User: The target is a nuclear transport factor 2 family protein from Bacteroidota, possibly a single domain of it, and the binder is an 88-residue minibinder.

Target sequence: MKTPLETIEFFLANTTNPDVITSIVDSEATYISLNFNNPELQKILPWTGTHHEGAKGFIDTFAGVNAFWSIQDFEVRDIFSEGEKVAVFGSFTYTSRTLDKEVTSPFSILAKVKNGKIYHFMFMEDTFATAGTFRVTPAGTFHSDPKGSEFEV

Starting binder: MSEEKREAVEILRLAYRLADENRADEALIREIARRVRRLMRNAGREVNTALGGVFAFLFFMRRRGALTEEDAEDEKRAILSEIRKLKA

In silico complex, binder last:
């Protein structure tokens, strides 16, 4: 039986293989893709949000990623576990298929594994940067610094 | 089969060999990495999908030095599954 660490390592080596995903994901597993529920981001990245559908949430998420981006690089920098929990930190480089825009983003994962099955998985990244690879005009006007001016990005 | 898919199958065969050797074979790891990076610059969706996990696989082979026999067998089965899909 795989340890939690081994389970996540195997998953990361096979993120786009539904047969593998089905074999290591609990039937009711939770997948949190980039946000809990962000309707604006979901217009851009429709698969994102919170999923409680086991392997389907994992499969649909990585199918979506591959439909929207070409994967150029994926690097794991740190991976460690404590009990059932596994933390992963790294970066990836994607190129958008519609606009040919490249981004390198950090990512982080908190996963929970029991009996060789993932039952909770949260994947986070720099969504402003990755969604930006689909931006054709400035995202909007912002006023972030109370002492500063409005600006476009 | 397209040249792009043919190269992807060849890369997966090298990855299979790495899993079968089940040790951090630096020369083989470097060759796989070089070919994946070259191919993925312009790869279509099907190839990108088939090779999506290869970078991570190389990372943890180097980090671990060797997988358990079970994990190495599981990885080999997964790789063969990807080859079959590309050839279908």

Where do they meet?

Model: Binder helix 3 lies across the target's strand residues from S70 to I79 and helical residues such as E9, L12 and N66. Helix 2 meets target I71 and Q72, while helix 4 reaches K2, F10, N14 and N17. All structures and binding outcomes here are computed predictions, not measurements.

User: What does the binder mutation F59V do?

Model: F59, in helix 3, rests against target V76. The variant is predicted to bind worse than the start. Its placement is uncertain, but valine probably lacks the reach to cover this hydrophobic patch.

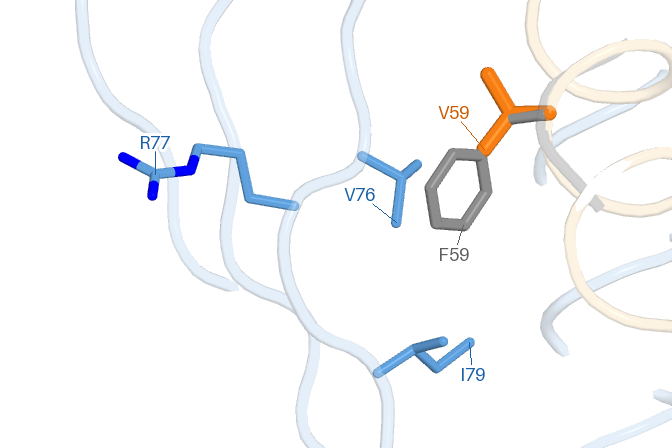
F59V overlaid on the earlier pose near target V76, R77 and I79, with the old side chain gray, the new one orange and target residues blue. Each close-up shows one of several predicted models, with close polar atoms joined by dashes; the text follows the consensus of the predictions, so the two can differ.

User: How about R41L, in helix 2?

Model: R41 only grazes target Q72. With leucine, the modelled interaction gets much weaker. No reliable pose emerges, and so slight an original contact does not explain the loss.

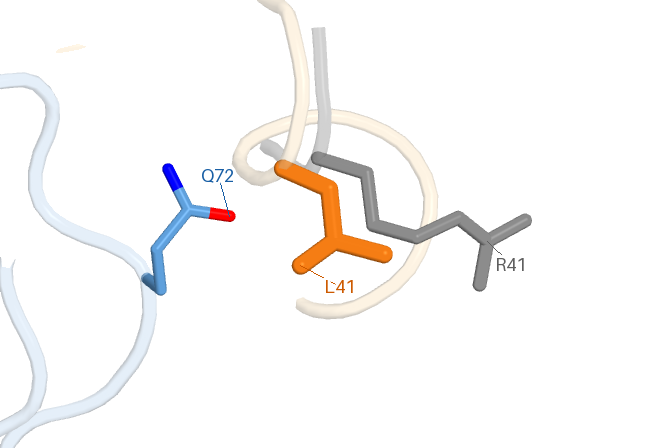
R41L superimposed on the earlier pose, beside target Q72.

User: What happens with F55Y?

Model: F55, in helix 3, lies against target Q72, D73 and F74. Tyrosine is predicted to bind far worse. The complex is poorly defined, though one possibility is that a hydroxyl on the tip of a rigid ring finds no room against the strand.

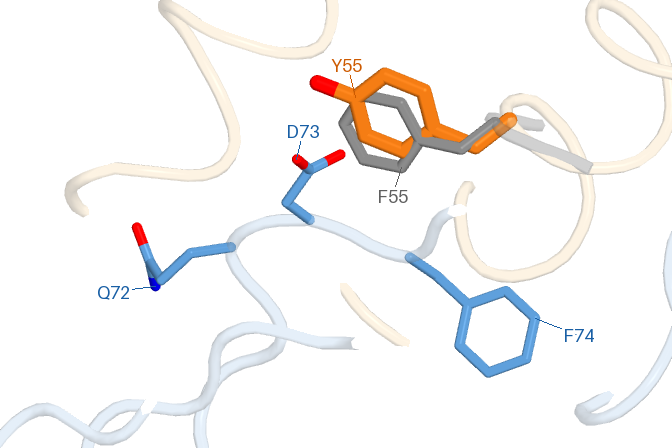
F55Y laid onto the earlier pose, with target Q72, D73 and F74.

User: And A78Q, in helix 4?

Model: A78 sits at the edge of contact with target N14, N17 and V20. The modelled interaction gets weaker. Glutamine's contacts cannot be assigned, but it may crowd a space that suits a methyl group.

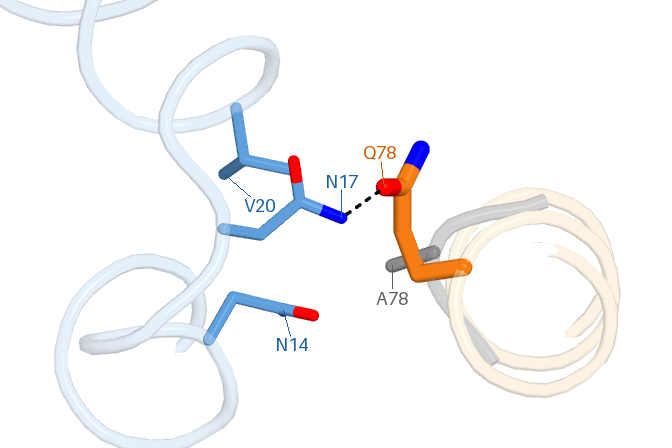
A78Q near target N14, N17 and V20.

User: What if A56G and R63K are made together?

Model: Both are in helix 3. A56 touches target L12, while R63 forms a salt bridge with target E9, leans on I79 and hydrogen bonds to its backbone. This variant is predicted to bind much worse, and it has no dependable pose. Glycine could loosen the helix, and lysine may fail to span arginine's partners, but the two effects cannot be separated.

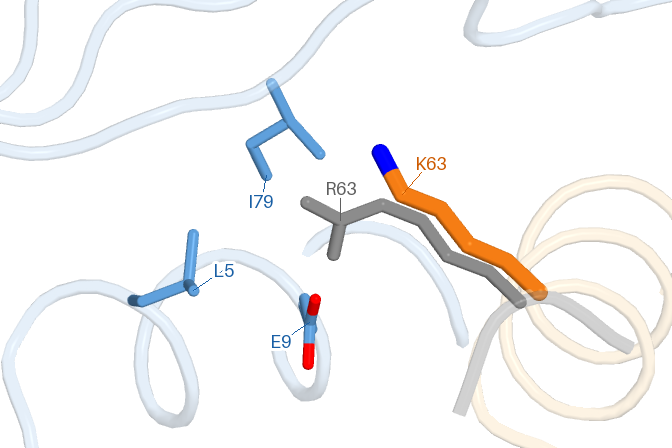
R63K with target L5, E9 and I79.

User: How does R45L fare?

Model: R45, early in helix 3, lies along target N66 and A67. Leucine makes the modelled interaction far weaker. The binder cannot be placed with confidence; perhaps a branched, nonpolar side chain is a poor neighbor for the target's asparagine and nearby backbone.

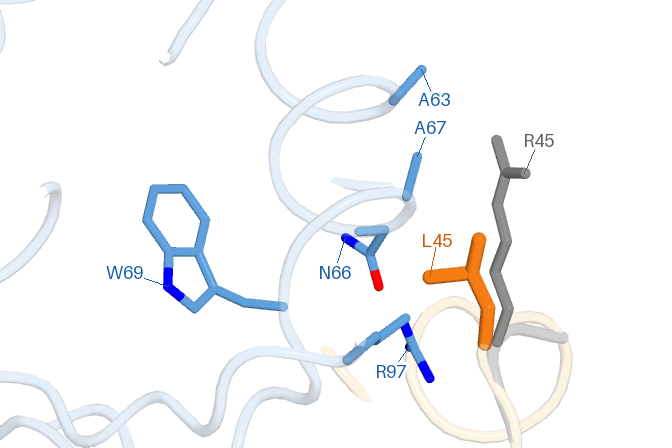
R45L overlaid on the earlier pose, near target A63, N66 and A67.

User: What about N48H, a turn further along?

Model: N48 nestles against target S70 and I71, hydrogen bonding to S70 and the I71 backbone. The variant is predicted to bind worse. Its new contacts are unclear, but histidine's larger ring may not fit where the compact amide does.

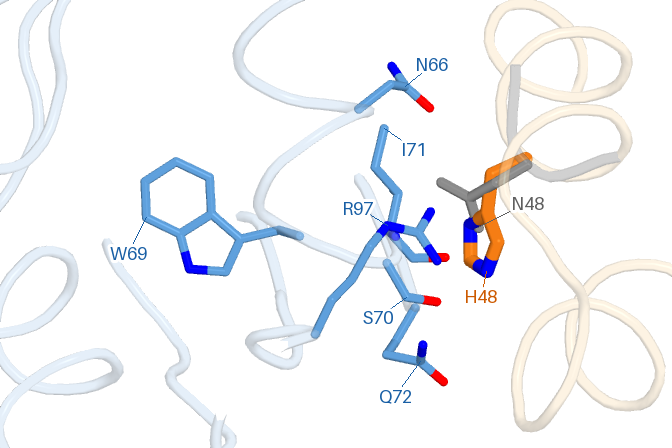
N48H on the earlier pose, among target N66, S70, I71 and Q72.

User: What does D74E do?

Model: D74, in helix 4, makes a salt bridge with target K2 and touches F10. The modelled interaction becomes much weaker, with no trustworthy pose. Since the charge is unchanged, the likely issue is where the longer side chain puts it.

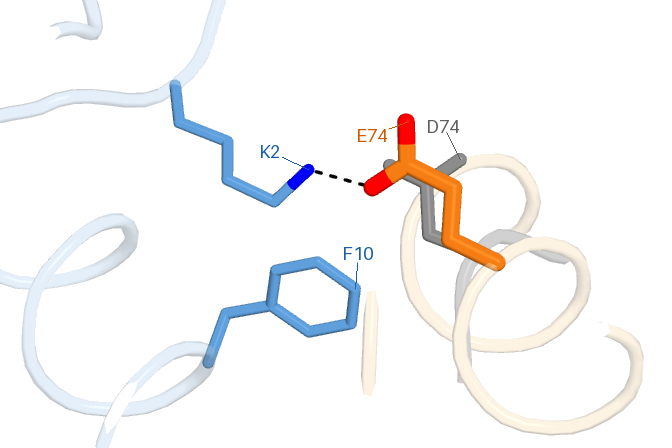
D74E beside target K2 and F10.

User: And N48M combined with F57A?

Model: N48 has those hydrogen bonds to target S70 and I71, and F57, also in helix 3, just brushes target A13. The pair is predicted to bind far worse. The arrangement is uncertain. Methionine cannot reproduce the amide's bonds, and alanine may remove support within the binder, so either or both could be responsible.

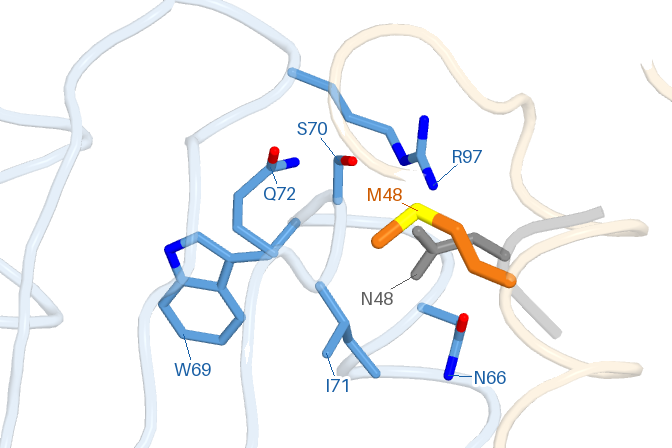
N48M superimposed on the earlier pose, with target N66, S70, I71 and Q72.

User: What happens with R45W?

Model: This replaces the arginine lying on target N66 and A67. The modelled interaction gets far weaker, and no clear pose results. Tryptophan and leucine differ greatly in size, so their shared drawback may be the loss of a flexible, polar side chain.

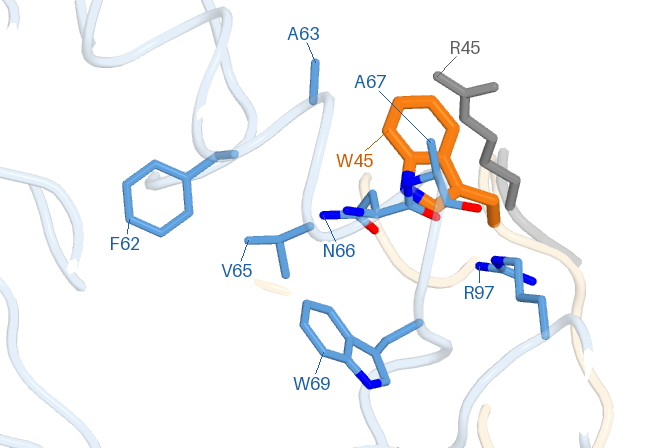
R45W laid onto the earlier pose, near target A63, N66, A67 and W69.

User: How about A43W?

Model: A43, in the loop before helix 3, makes only glancing contact with target S70 and R97. Tryptophan is predicted to bind much worse. Its position is unresolved, but the ring may be too bulky for this turn. The start remains the best design so far.

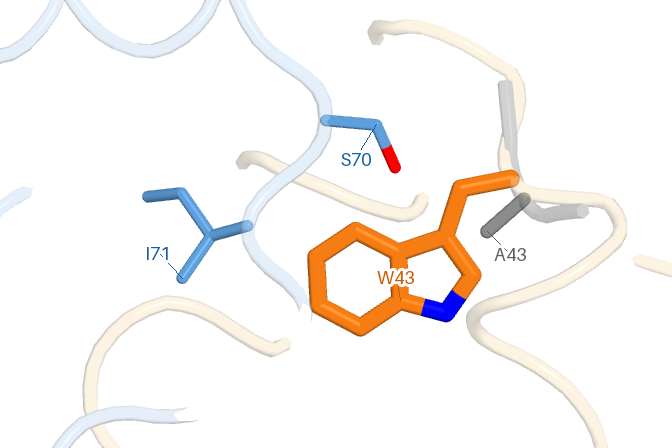
A43W beside target S70 and I71.

User: What do F55Q and F60V do together?

Model: In helix 3, F55 covers target Q72, D73 and F74, and F60 rests on target E9. The variant is predicted to bind far better and becomes the best design so far, so both mutations carry forward.

Q55 hydrogen bonds to target D73 and the F74 backbone, while V60 still touches E9. Binder F59 gains packing against target R77 and I79, and binder R63 against L5. In exchange, binder M40 and R63 lose their hydrogen bonds to target Q72 and I79 respectively, and binder E82 stops packing against N17. An amide plausibly suits this polar stretch of strand, and removing two rings may let the helix settle. Neither mutation can be credited alone.

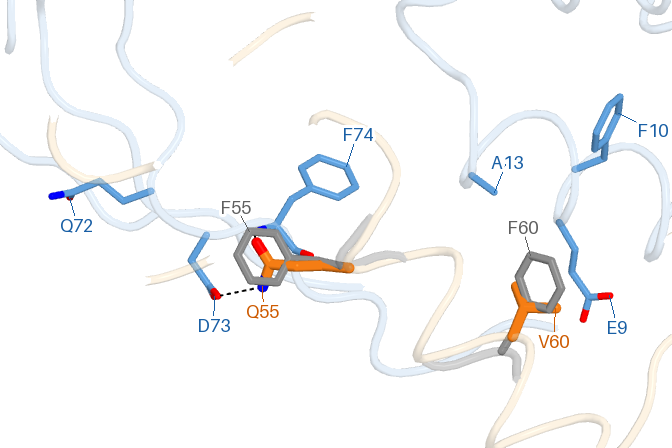
F55Q and F60V with target E9, Q72, D73 and F74.

User: On that design, what does E75M do?

Model: E75, in helix 4, hydrogen bonds to target N14. Predicted binding is about the same, and the mutation is not kept. Methionine instead lies against target F10 and A13, while binder R63 loses touch with L5. The nonpolar packing seems roughly to repay what is given up.

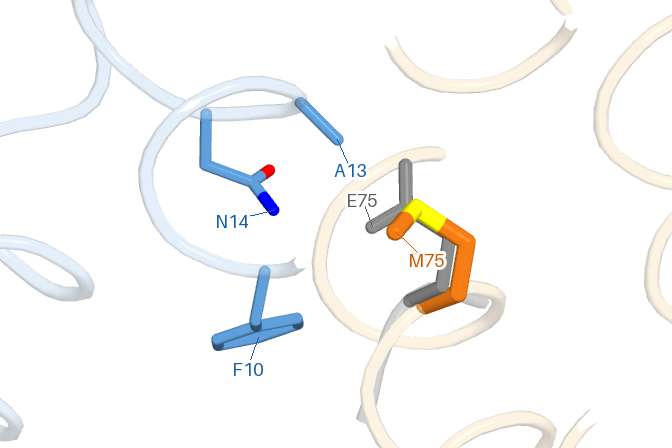
E75M near target F10, A13 and N14.

User: And F57H?

Model: F57 scarcely reaches target A13. Relative to the best design so far, the modelled interaction gets much weaker. There is no reliable pose, and the interface contacts offer little explanation. The hydrophobic ring may brace the binder's own helices, which would also fit the variant containing F57A.

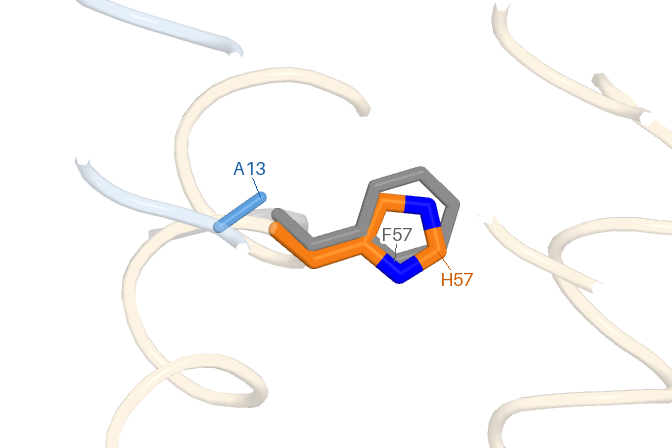
F57H beside target A13.

User: How does D71E fare?

Model: D71, in helix 4, forms a salt bridge with target K2 but sits near the like charge of target E6. Glutamate is predicted to bind far worse. Its contacts are uncertain, though the extra length may push the negative charge toward E6.

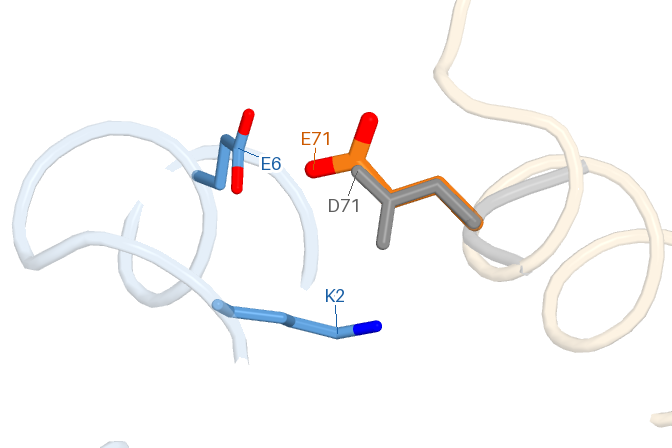
D71E overlaid on the earlier pose, with target K2 and E6.

User: What about D71F?

Model: This replaces the same aspartate, paired with target K2 and close to E6. The modelled interaction gets stronger, and D71F joins the best design so far.

The ring packs against target K2, E6, E9 and F10. Hydrogen bonds appear from the binder's R41 backbone to target Q72, and from binder R63 and E70 to the backbones of target I79 and M1 respectively, although R63 loses its L5 contact. Phenylalanine probably relieves charge repulsion while covering F10 and the carbon stems of the charged residues, outweighing the lost salt bridge.

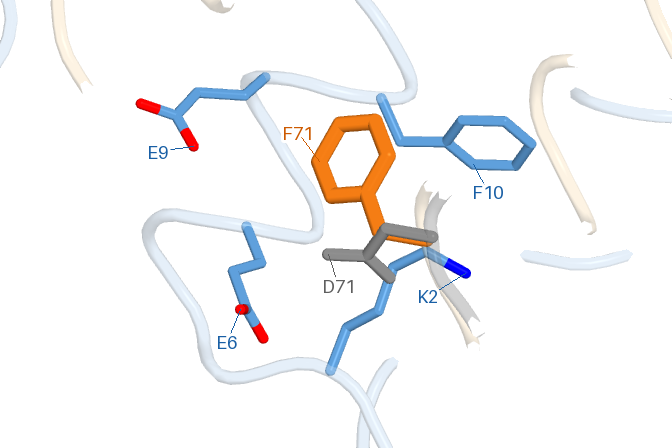
D71F among target K2, E6, E9 and F10.

User: What happens with D74V?

Model: D74 still pairs with target K2 and touches F10. The variant is predicted to bind much worse than the best design so far. Valine keeps the F10 contact but loses the salt bridge. Binder R45 and R63 also lose hydrogen bonds to the target backbone, and binder R64 no longer packs against E9. Taken with D74E, this suggests that both the charge and the length of aspartate matter.

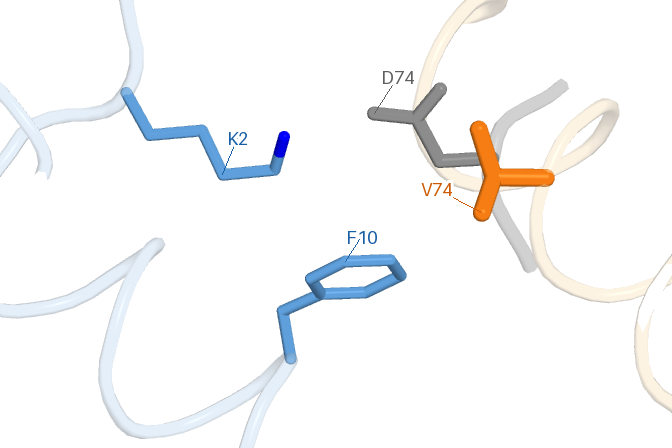
D74V beside target K2 and F10.

User: And R45Q with N48S?

Model: Here R45 lies on target N66 and A67 and hydrogen bonds to the A63 backbone. N48 touches target S70 and I71 and bonds to the I71 backbone. The modelled interaction is essentially unchanged, so neither mutation is kept.

Q45 retains the packing, and S48 hydrogen bonds to target N66. The binder's A43 backbone gains a bond to target R97, and binder F57 settles against A13, while the binder loses the Q55 bond to D73 and the F59 contact with R77. These polar replacements appear to trade one set of contacts for a comparable one, at least as a pair.

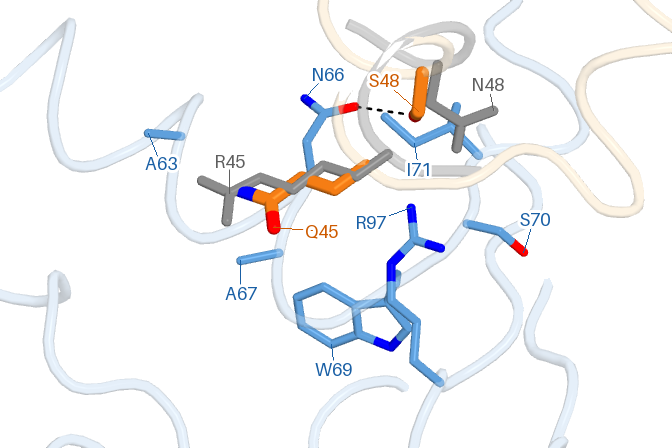
R45Q and N48S with target A63, N66, A67, S70, I71 and R97.

User: Which design ranks highest overall?

Model: The one carrying F55Q, F60V and D71F, which is predicted to bind far better than the start.

Its sequence: MSEEKREAVEILRLAYRLADENRADEALIREIARRVRRLMRNAGREVNTALGGVQAFLFVMRRRGALTEEFAEDEKRAILSEIRKLKA

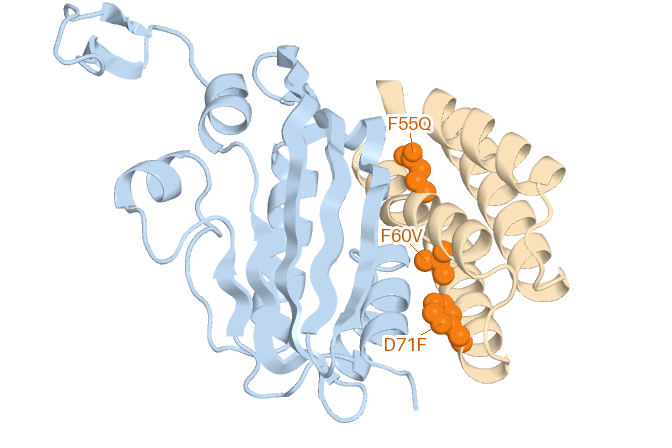
The whole final complex, with the target pale blue, the binder pale orange and the side chains of F55Q, F60V and D71F as orange spheres.

User: So what does this target want from a binder?

Model: Along the target's strands, the predictions favor hydrogen bonding beside hydrophobic cover: a compact polar residue at binder position 48, Q55 facing target D73, a large ring at 59 over V76, R77 and I79, and R63 reaching the I79 backbone. Q55 is supported only in combination with the smaller V60.

On the target's helices, they favor a flexible polar side chain at binder position 45, an aromatic ring at 71 against target K2, E6, E9 and F10, and aspartate at 74 to pair with K2. Binder R64 adds salt bridges to target E6 and E9, though no variant tests it, and position 75 accepts glutamate or methionine.

The predictions argue against added bulk at binder positions 43 and 78, leucine or tryptophan at 45, tyrosine at 55, valine at 59, an acid at 71, and lengthening or neutralizing D74. They also favor keeping binder R41 and F57, whose light contacts understate the predicted cost of replacing them.